Nanobody design against a bacterial DUF5615 protein

A lone tryptophan stands out in the binding site of our target, a bacterial DUF5615 domain-containing protein. It belongs to a group of strands that lie beside a helical surface carrying both hydrophobic and charged side chains. Every structure and binding effect described here comes from computation, with nothing measured.

Target sequence: MRIWVDAQLSPHLAPWLTERFGIEAYSVRRLGYRDATDEAIFAAAREADAVVMTKDRDFLNLLDAQGPPPRVIWITMGNTSNARMRAVLDSVFLEALASLRQGEAMVEITDLMP

Starting nanobody: EVQLQASGGGLVQAGGSLRLSCAASGSSFSIHSMAWYRQSPGKERELVAKSAGGRTEYADSVKGRFTISNDAAKNTVDLQMNSLKPEDTAVYYCNAILKFASGNHVGYLAVWGQGTQVTVSS

A model of the two together, with the target as the first chain:
């Protein structure tokens, strides 16, 4: 499974995911999509069979309109330092991936009661 | 709202033992997993032990010395720490993951307790 980390998230998150979980992960900035629209990233992720990790609700709208692939990890955390983001993901990322593998088109990750 | 209450920290001599306990309160929901993390000054928080679905995971540095156990009926997780070393000195944090459904998708909520200090003197 391949992860594309959207531009609003730290580009250092991708190598950290690889080191921590042994998973293939890339920042969309390093893939050449730094200034790309969400539609372009969505279409490219579909062709690459990548999961999009994003804070942007627009990917949910694209997913509703076009269906998977790609599958999406949607991060809805409020105030986030890089250290807090890593702590949350360290605790929950593998469970999120398991839900996607079981057929969920999208999984939300948060640190506040909905 | 879910709250985590951690206890059992303190000062101990190297080679000694401590038992940490963490209790989840405020709901009768299902907790997906519970874990212990630790953080030393100037370092990032790291996983120490995790219990999920009857499975356990340990950091390499604590394998064979620490044991995580949970009681799903009581929503508690304990960490038995044996053969403690000065490098185990840290603030220990309890973590829980709750799984929830929201509209047409599932989500995971990470909950953190306040830390409890463990100090291992030589």
């Amino acid at each position: 499974m391949r992860i594309w980390v959207d531009a609003q998230l730290s580009p250092h998150l991708a190598p950290w995911l690889t080191e921590r979980f042994g998973i293939e992960a890339y920042s969309v900035r390093r893939l050449g999509y730094r200034d790309a629209t969400d539609e372009a990233i969505f279409a490219a992720a579909r062709e690459a069979d990548a999961v999009v990790m994003t804070k942007d609700r627009d990917f949910l709208n694209l997913l509703d309109a076009q269906g998977p692939p790609p599958r999406v990890i949607w991060i809805t955390m409020g105030n986030t330092s890089n250290a807090r983001m890593r702590a949350v993901l360290d605790s929950v990322f593998l469970e999120a991936l398991a839900s996607l593998r079981q057929g969920e088109a999208m999984v939300e990750i948060t640190d506040l009661m909905p | 709202e879910v709250q985590l209450q951690a206890s059992g920290g303190g000062l101990v001599q190297a080679g000694g033992s401590l038992r940490l306990s963490c209790a989840a309160s405020g709901s009768s929901f299902s907790i997906h997993s519970m874990a212990w993390y630790r953080q030393s000054p100037g370092k990032e928080r790291e996983l120490v032990a995790k219990s999920a679905g009857g499975r356990t995971e340990y950091a390499d540095s604590v394998k064979g010395r620490f044991t995580i156990s949970n009681d799903a009926a009581k929503n508690t997780v304990d960490l038995q720490m044996n053969s403690l070393k000065p490098e185990d000195t840290a603030v220990y944090y309890c973590n829980a993951i709750l799984k929830f459904a929201s509209g047409n998708h599932v989500g995971y909520l990470a909950v953190w307790g306040q830390g409890t200090q463990v100090t291992v003197s030589s």

Numbering runs sequentially along each chain, without an antibody scheme. Mutations are always in the binder, and the partners they touch are in the target. At the start, the binder's CDR3 loop pairs backbone to backbone with the target strand at Glu108 and Thr110, and lays side chains against the helix around Val92 and Glu95. Each candidate is built from and compared with the reference, the best design so far.

1. Histidine 32 to asparagine changes a CDR1 residue that rests against target Glu95. Predicted binding is improved, and this candidate becomes the reference. Asparagine only grazes Glu95, while binder Phe29 reaches Met113 and binder Trp112 reaches Ser91. The smaller side chain may let the nanobody settle better elsewhere.

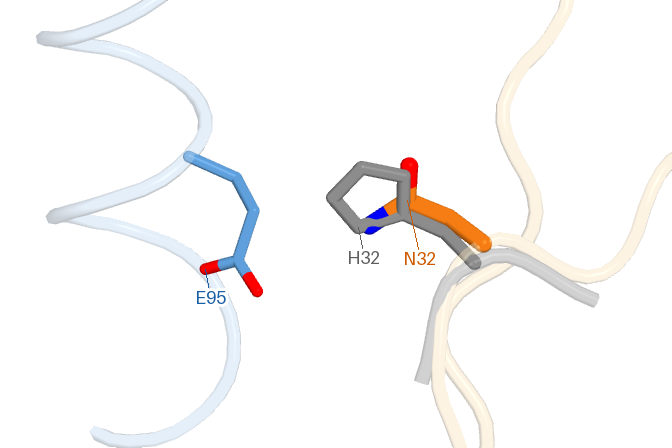
Histidine 32 to asparagine beside Glu95, with the old side chain gray, the new one orange and target residues blue. Only one of the repeated predictions is pictured each time, with dashes for its possible hydrogen bonds; the text goes by what most predictions agree on, which may be fewer bonds.

2. Isoleucine 97 to serine and tyrosine 108 to glutamate both alter CDR3. The isoleucine contacts target Ser91 and Val92; the tyrosine covers Val92, Glu95, Ala96 and Val107 and hydrogen-bonds to Ser99. The modelled interface deteriorates sharply, and no reliable binding arrangement emerges. Removing hydrophobic bulk while placing a negative charge near Glu95 is a plausible cause.

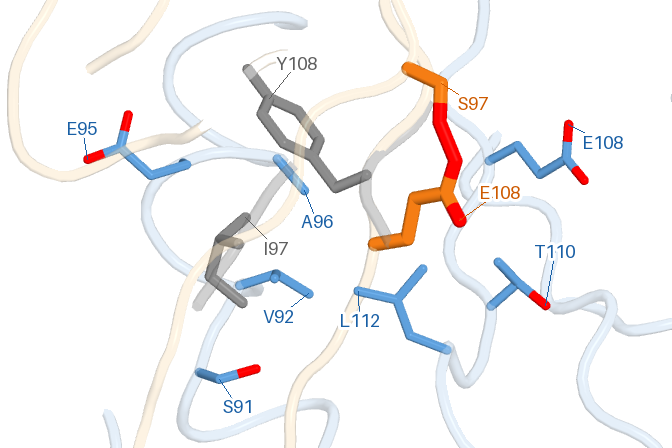
Tyrosine 108 to glutamate and isoleucine 97 to serine, with target Ser91, Val92, Glu95 and Ala96.

3. Asparagine 95 to phenylalanine replaces a residue at the CDR3 base that skims target Ser91, and valine 106 to alanine trims one lying against Glu104. Predicted binding is reduced. Phenylalanine meets Val88 and Ser91, and alanine keeps the valine's contacts, but binder Phe100 leaves Glu108 and binder Arg45 approaches the like-charged Arg84. The ring may be nudging the binder out of place.

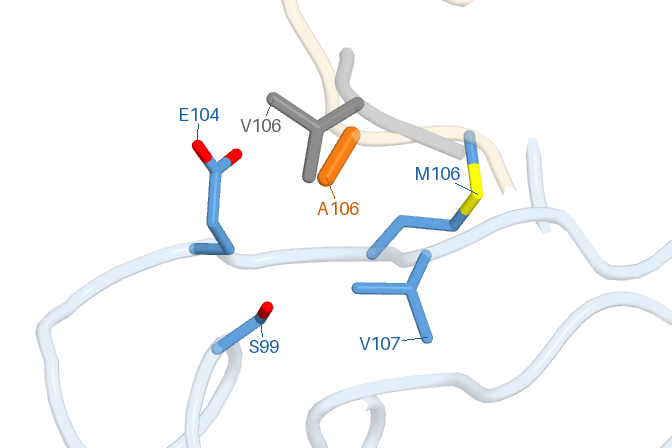
Valine 106 to alanine, with target Ser99, Glu104, Met106 and Val107.

4. Alanine 52 to isoleucine enlarges a CDR2 residue with no lasting contact. With it comes histidine 105 to arginine, where the histidine touches target Met106 and hydrogen-bonds to Glu108. The pair is predicted to be very harmful. Isoleucine reaches Glu95 and arginine forms a salt bridge with Glu108, yet the contacts gained in candidate 1 vanish. These changes do not readily explain so large a drop.

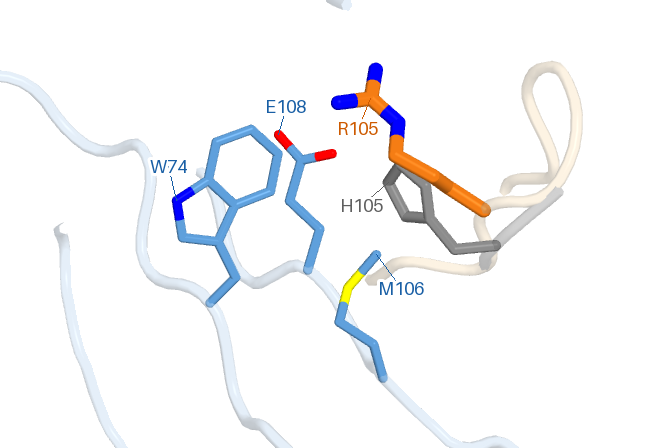
Histidine 105 to arginine, with target Trp74, Met106 and Glu108.

5. Asparagine 95 to leucine is combined with glycine 107 to aspartate, at positions lightly touching target Ser91 and Glu108 respectively. The modelled interface deteriorates. The binder shifts, leucine settles against Val88, and aspartate sits close to Glu108. Repulsion between these carboxylates is a likely contributor, though the leucine may share the blame.

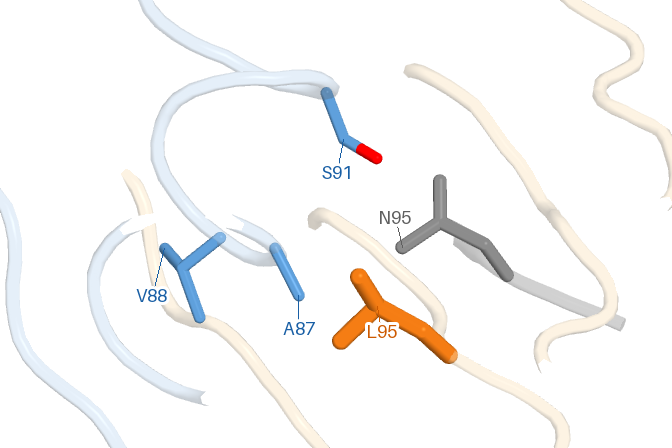
Asparagine 95 to leucine, with target Ala87, Val88 and Ser91.

6. Lysine 50 to leucine removes a CDR2 amine that bonds to the backbone of target Ser91 and pairs with Glu95. Tyrosine 108 to tryptophan enlarges the ring over Val92 and Ala96. Predicted binding is reduced. Leucine merely leans on Ser91, while tryptophan keeps the tyrosine's packing without its bond to Ser99. The lost polar interactions probably account for the cost.

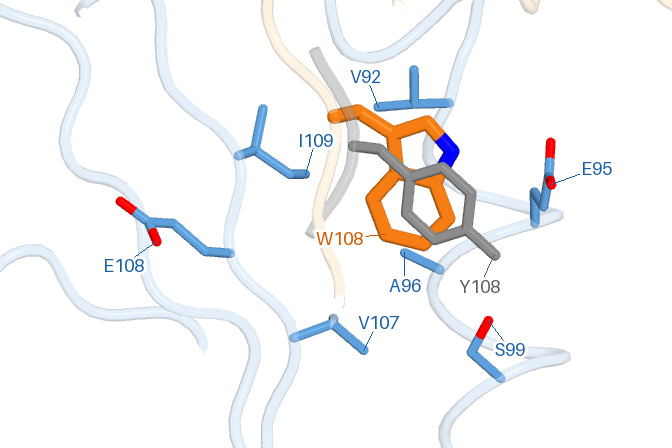
Tyrosine 108 to tryptophan, with target Val92, Glu95, Ala96, Ser99 and Val107.

7. Tyrosine 108 to tryptophan returns, now with leucine 109 to alanine, which shortens a side chain spread along target Thr110 to Met113. The modelled interface improves, and both mutations enter the reference. Tryptophan hydrogen-bonds to Ser99 and the Glu95 backbone, while alanine touches only Leu112. Binder Asn95 now bonds to Ser91, and binder Ala110 extends the backbone pairing to Leu112. Less bulk at 109 may let the strands close together, though neither mutation is tested alone.

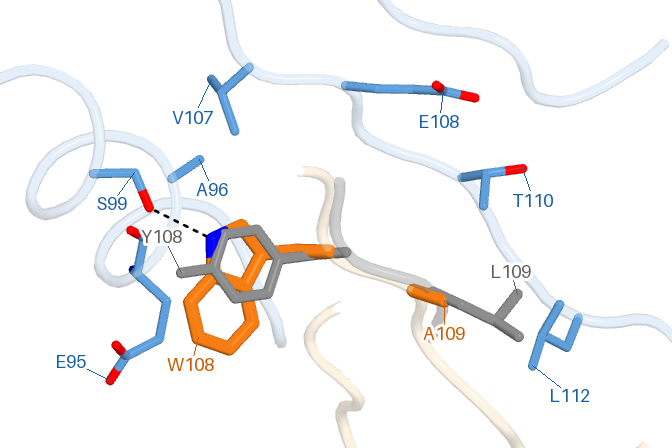
Tyrosine 108 to tryptophan and leucine 109 to alanine, with target Glu95, Ser99, Thr110 and Leu112.

8. Isoleucine 97 to valine shortens a CDR3 side chain touching target Ser91, Val92 and Glu95, while leucine 98 to arginine replaces one that brushes Leu112. Together they are predicted to be helpful, and both are carried forward. Valine keeps the Val92 contact, and arginine finds no stable partner. Binder Trp112 gains backbone pairing with Leu112 and rests on Met113, suggesting that the benefit comes from a better fit along the strand.

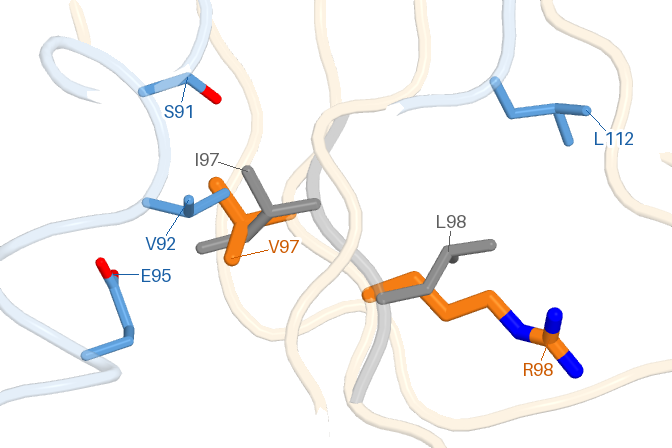
Isoleucine 97 to valine and leucine 98 to arginine, with target Ser91, Val92, Glu95 and Leu112.

9. Asparagine 32 to serine alters the faint contact with target Glu95, and valine 111 to lysine changes a CDR3 residue lying on Leu112. Predicted binding is reduced. Serine has no lasting partner, and lysine moves to Met113. Binder Val2 and Arg98 also reach Met113, but binder Tyr37 and Lys50 lose their bonds to the Ser91 backbone. New contacts at the target's tail seem a poor exchange for that hold on the helix.

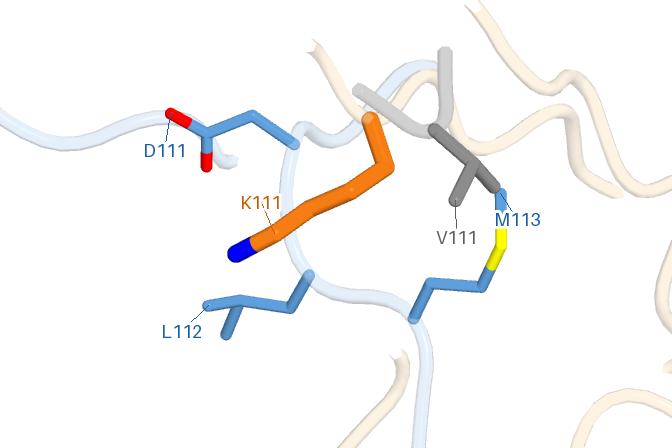
Valine 111 to lysine, with target Asp111, Leu112 and Met113.

10. Serine 33 to asparagine changes a CDR1 residue without a regular partner, and valine 97 to serine replaces the side chain against target Val92. The modelled interface deteriorates badly. Both new residues hydrogen-bond to Glu95, but binder Tyr37 and Lys50 release Ser91, and the lysine ends up near the positive Arg20. Exposed hydrogen bonds probably cannot replace hydrophobic cover for Val92.

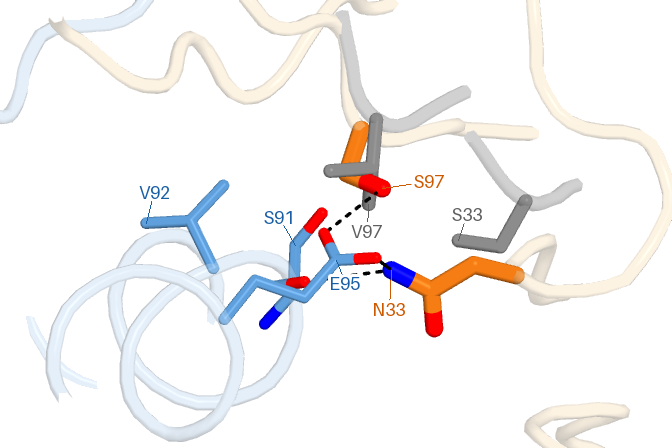
Valine 97 to serine and serine 33 to asparagine, with target Ser91, Val92 and Glu95.

11. Tryptophan 108 to serine removes the ring over target Val92, Glu95 and Ala96, while alanine 109 to tyrosine adds one at a position just reaching Val92 and Thr110. Predicted binding is greatly reduced. Serine retains only the backbone pairing, and tyrosine lies along Thr110, Leu112 and Met113. Neighbouring side chains on a strand point opposite ways, which likely keeps the new ring from filling the vacancy.

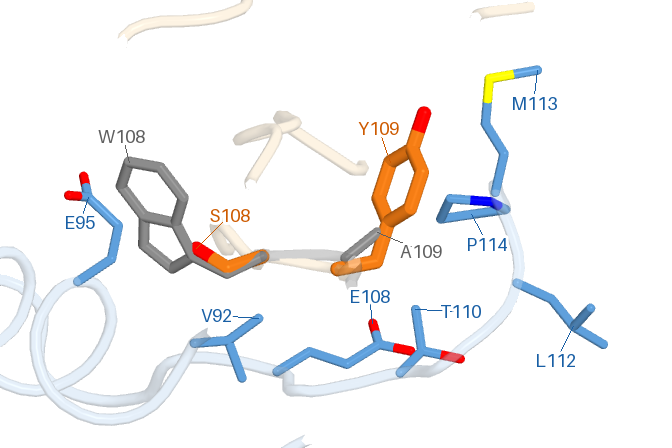
Tryptophan 108 to serine and alanine 109 to tyrosine, with target Val92, Glu95, Thr110, Leu112 and Met113.

12. Alanine 96 to serine and serine 102 to lysine change CDR3 residues in marginal contact with target Ser91 and Glu108 respectively. The combination is predicted to be harmful. Serine stays at the margin, and lysine forms a salt bridge with Glu108. However, binder Tyr37 and Lys50 lose the Ser91 backbone, and binder Arg45 nears Arg84, which may outweigh the new charge pair.

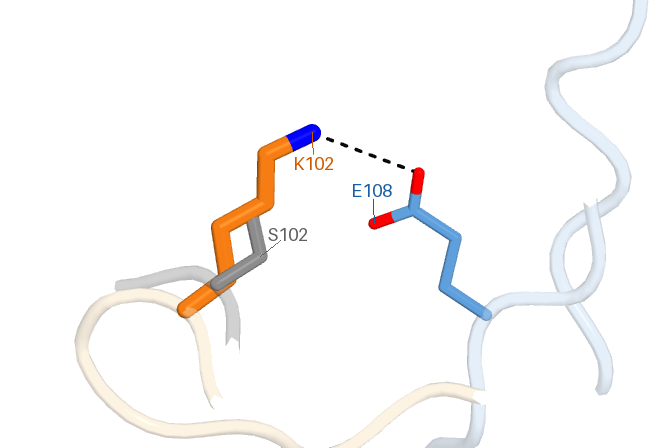
Serine 102 to lysine beside target Glu108.

13. Asparagine 32 to arginine lengthens the residue skirting target Glu95, and phenylalanine 100 to tyrosine adds a hydroxyl to a CDR3 ring on Glu108 and Thr110. Predicted binding is essentially unchanged, so the reference stands. Arginine makes no persistent contact, while tyrosine keeps the packing and hydrogen-bonds to Glu108. That bond may do little more than replace one with water.

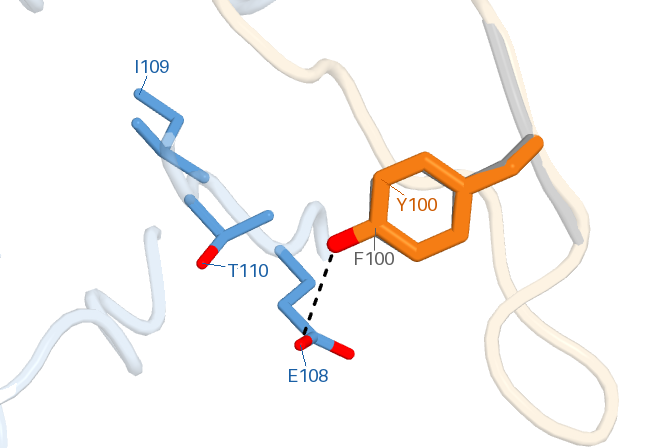
Phenylalanine 100 to tyrosine, with target Glu108, Ile109 and Thr110.

14. Lysine 50 to histidine, made alone, replaces the hydrogen-bond donor to the backbone of target Ser91. The modelled interface deteriorates severely. Histidine has no lasting contact, binder Tyr37 lets go of Asp90 and Ser91, and binder Ala110 unpairs from Leu112. Lysine's reach and terminal amine apparently help position much of the interface.

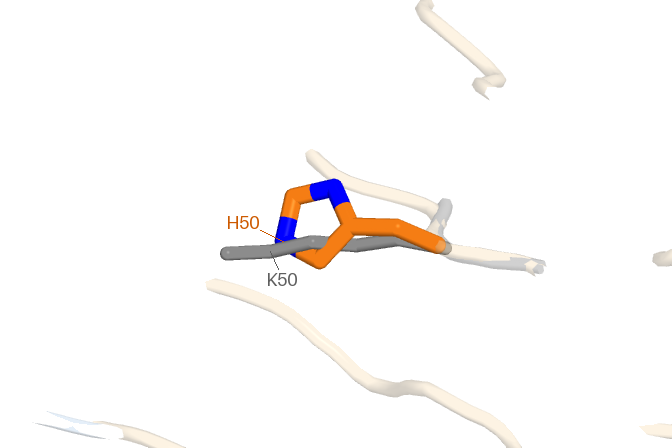
Lysine 50 to histidine, with the old binder laid onto the new pose and no target residue near enough to draw.

15. Alanine 96 to proline changes a binder residue that scarcely meets target Ser91. This mutation is predicted to be very harmful, leaving no trustworthy model of the complex. Proline lacks a backbone NH and restricts the chain, so it probably distorts the base of CDR3.

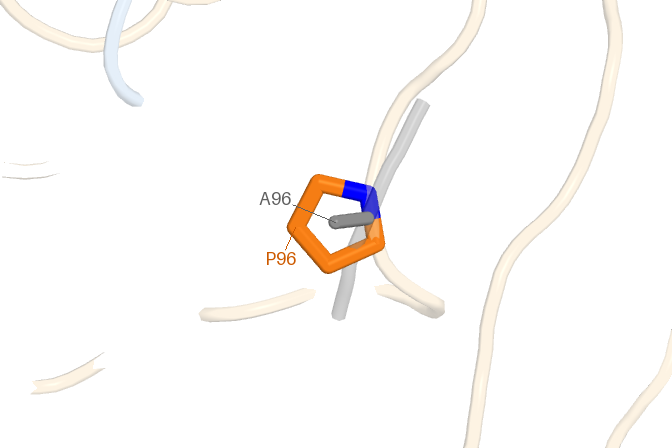
Alanine 96 to proline, with the variant laid onto the earlier design's pose and no target residue near enough to draw.

16. Alanine 96 to histidine accompanies alanine 109 to leucine, enlarging residues that only brush the target, at Ser91 and at Val92 and Thr110 respectively. Predicted binding is strongly reduced. The binder takes a different pose, with histidine unengaged and leucine on Val92, Glu95, Ala96 and Val107, the patch normally served by binder position 108. Leucine at 109 was accommodated in earlier designs, so the histidine may be the main disturbance.

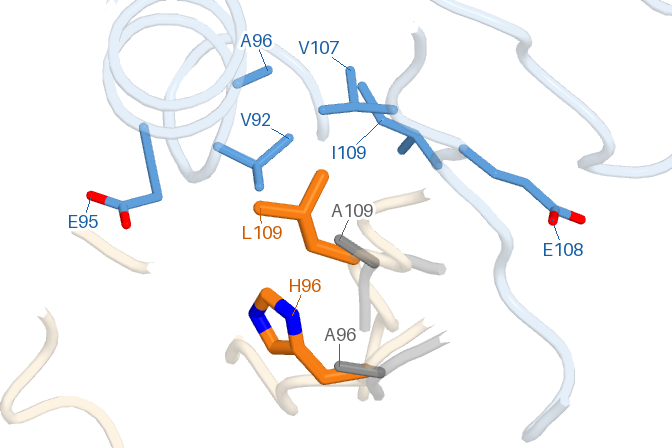
Alanine 109 to leucine and alanine 96 to histidine, with the old binder laid onto the new pose beside target Val92, Glu95, Ala96 and Val107.

17. Glycine 107 to isoleucine adds a branched side chain where CDR3 passes lightly over target Val107 and Glu108. The modelled interface deteriorates. Isoleucine presses on Glu108, while binder Phe100 loses both Glu108 and Thr110. Glycine seems to leave room for that ring.

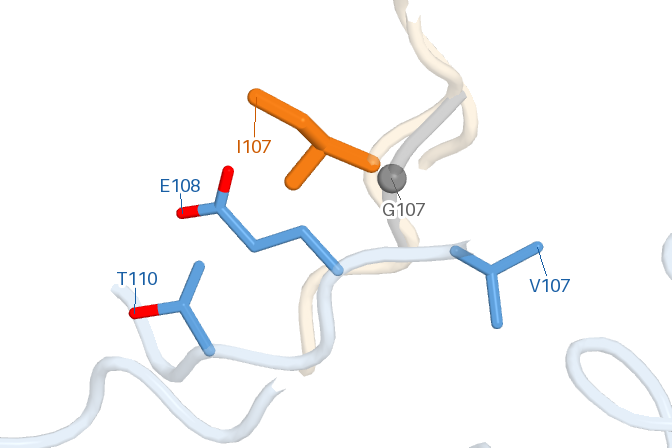
Glycine 107 to isoleucine, with target Val107, Glu108 and Thr110.

18. Asparagine 32 to aspartate introduces a charge near target Glu95, and asparagine 95 to serine shortens the residue hydrogen-bonded to Ser91. Predicted binding is much reduced. Aspartate has no regular partner, serine hardly reaches Ser91, and binder Tyr37 loses Asp90 and Ser91. Both the missing bond and repulsion from the acidic helix could contribute.

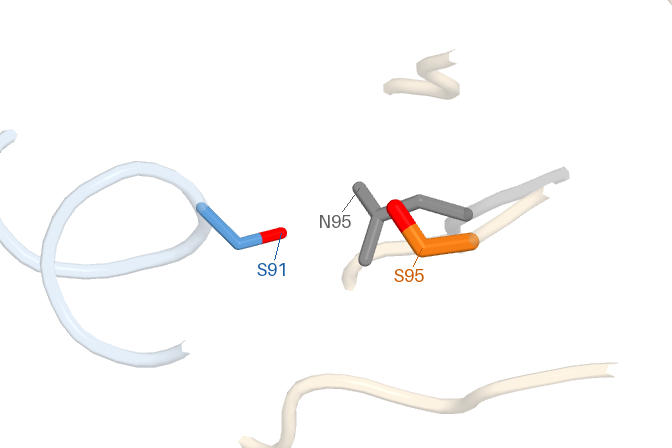
Asparagine 95 to serine beside target Ser91.

19. Glutamate 57 to leucine removes a CDR2 salt bridge with target Arg20. Tryptophan 108 to phenylalanine changes the ring that covers Val92 and Ala96 and bonds to Glu95 and Ser99. The pair is predicted to be harmless but no real gain, so the reference is kept. Leucine sits free, while phenylalanine covers the same patch, adds Val107 and preserves the backbone pairing. Aromatic packing appears to matter more here than the lost polar contacts.

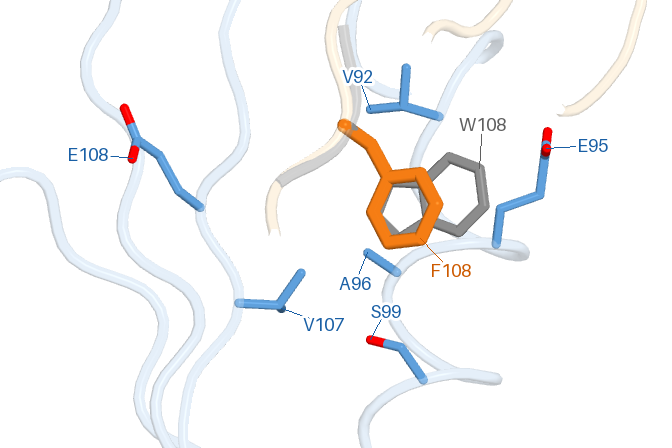
Tryptophan 108 to phenylalanine, with target Val92, Glu95, Ala96, Ser99 and Val107.

The best design overall is candidate 8, with a confidently modelled interface and much better predicted binding than the start. It carries histidine 32 to asparagine, isoleucine 97 to valine, leucine 98 to arginine, tyrosine 108 to tryptophan and leucine 109 to alanine.

Final sequence: EVQLQASGGGLVQAGGSLRLSCAASGSSFSINSMAWYRQSPGKERELVAKSAGGRTEYADSVKGRFTISNDAAKNTVDLQMNSLKPEDTAVYYCNAVRKFASGNHVGWAAVWGQGTQVTVSS

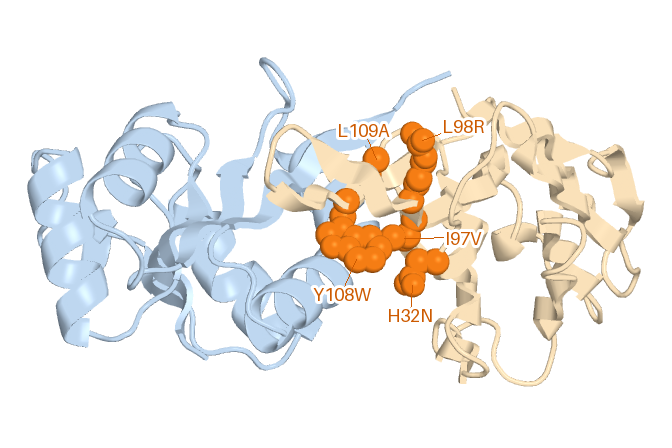
The whole final complex, with the target pale blue, the binder pale orange and side chains that differ from the start as orange spheres.

The predictions favor a CDR3 that pairs its backbone with the target strand from Glu108 to Leu112, with an aromatic ring at binder position 108 covering target Val92, Glu95 and Ala96. They favor a compact hydrophobic residue at binder position 97, glycine at 107, and alanine at 96 and, alongside the tryptophan, at 109. Binder Phe100 lies over the strand, and binder His105 rests against target Trp74 and Met106. On the helix, binder Tyr37, Lys50 and Asn95 supply hydrogen bonds around target Asp90 and Ser91 that are worth preserving.

The models disfavor proline at the CDR3 base, small polar replacements at binder positions 97 and 108, and negative charge near target Glu95 or Glu108, although much of this evidence comes from paired mutations. Extra salt bridges to target Glu108 bring no predicted gain in the combinations tried, and new contacts tend not to pay when they loosen the hold on target Ser91.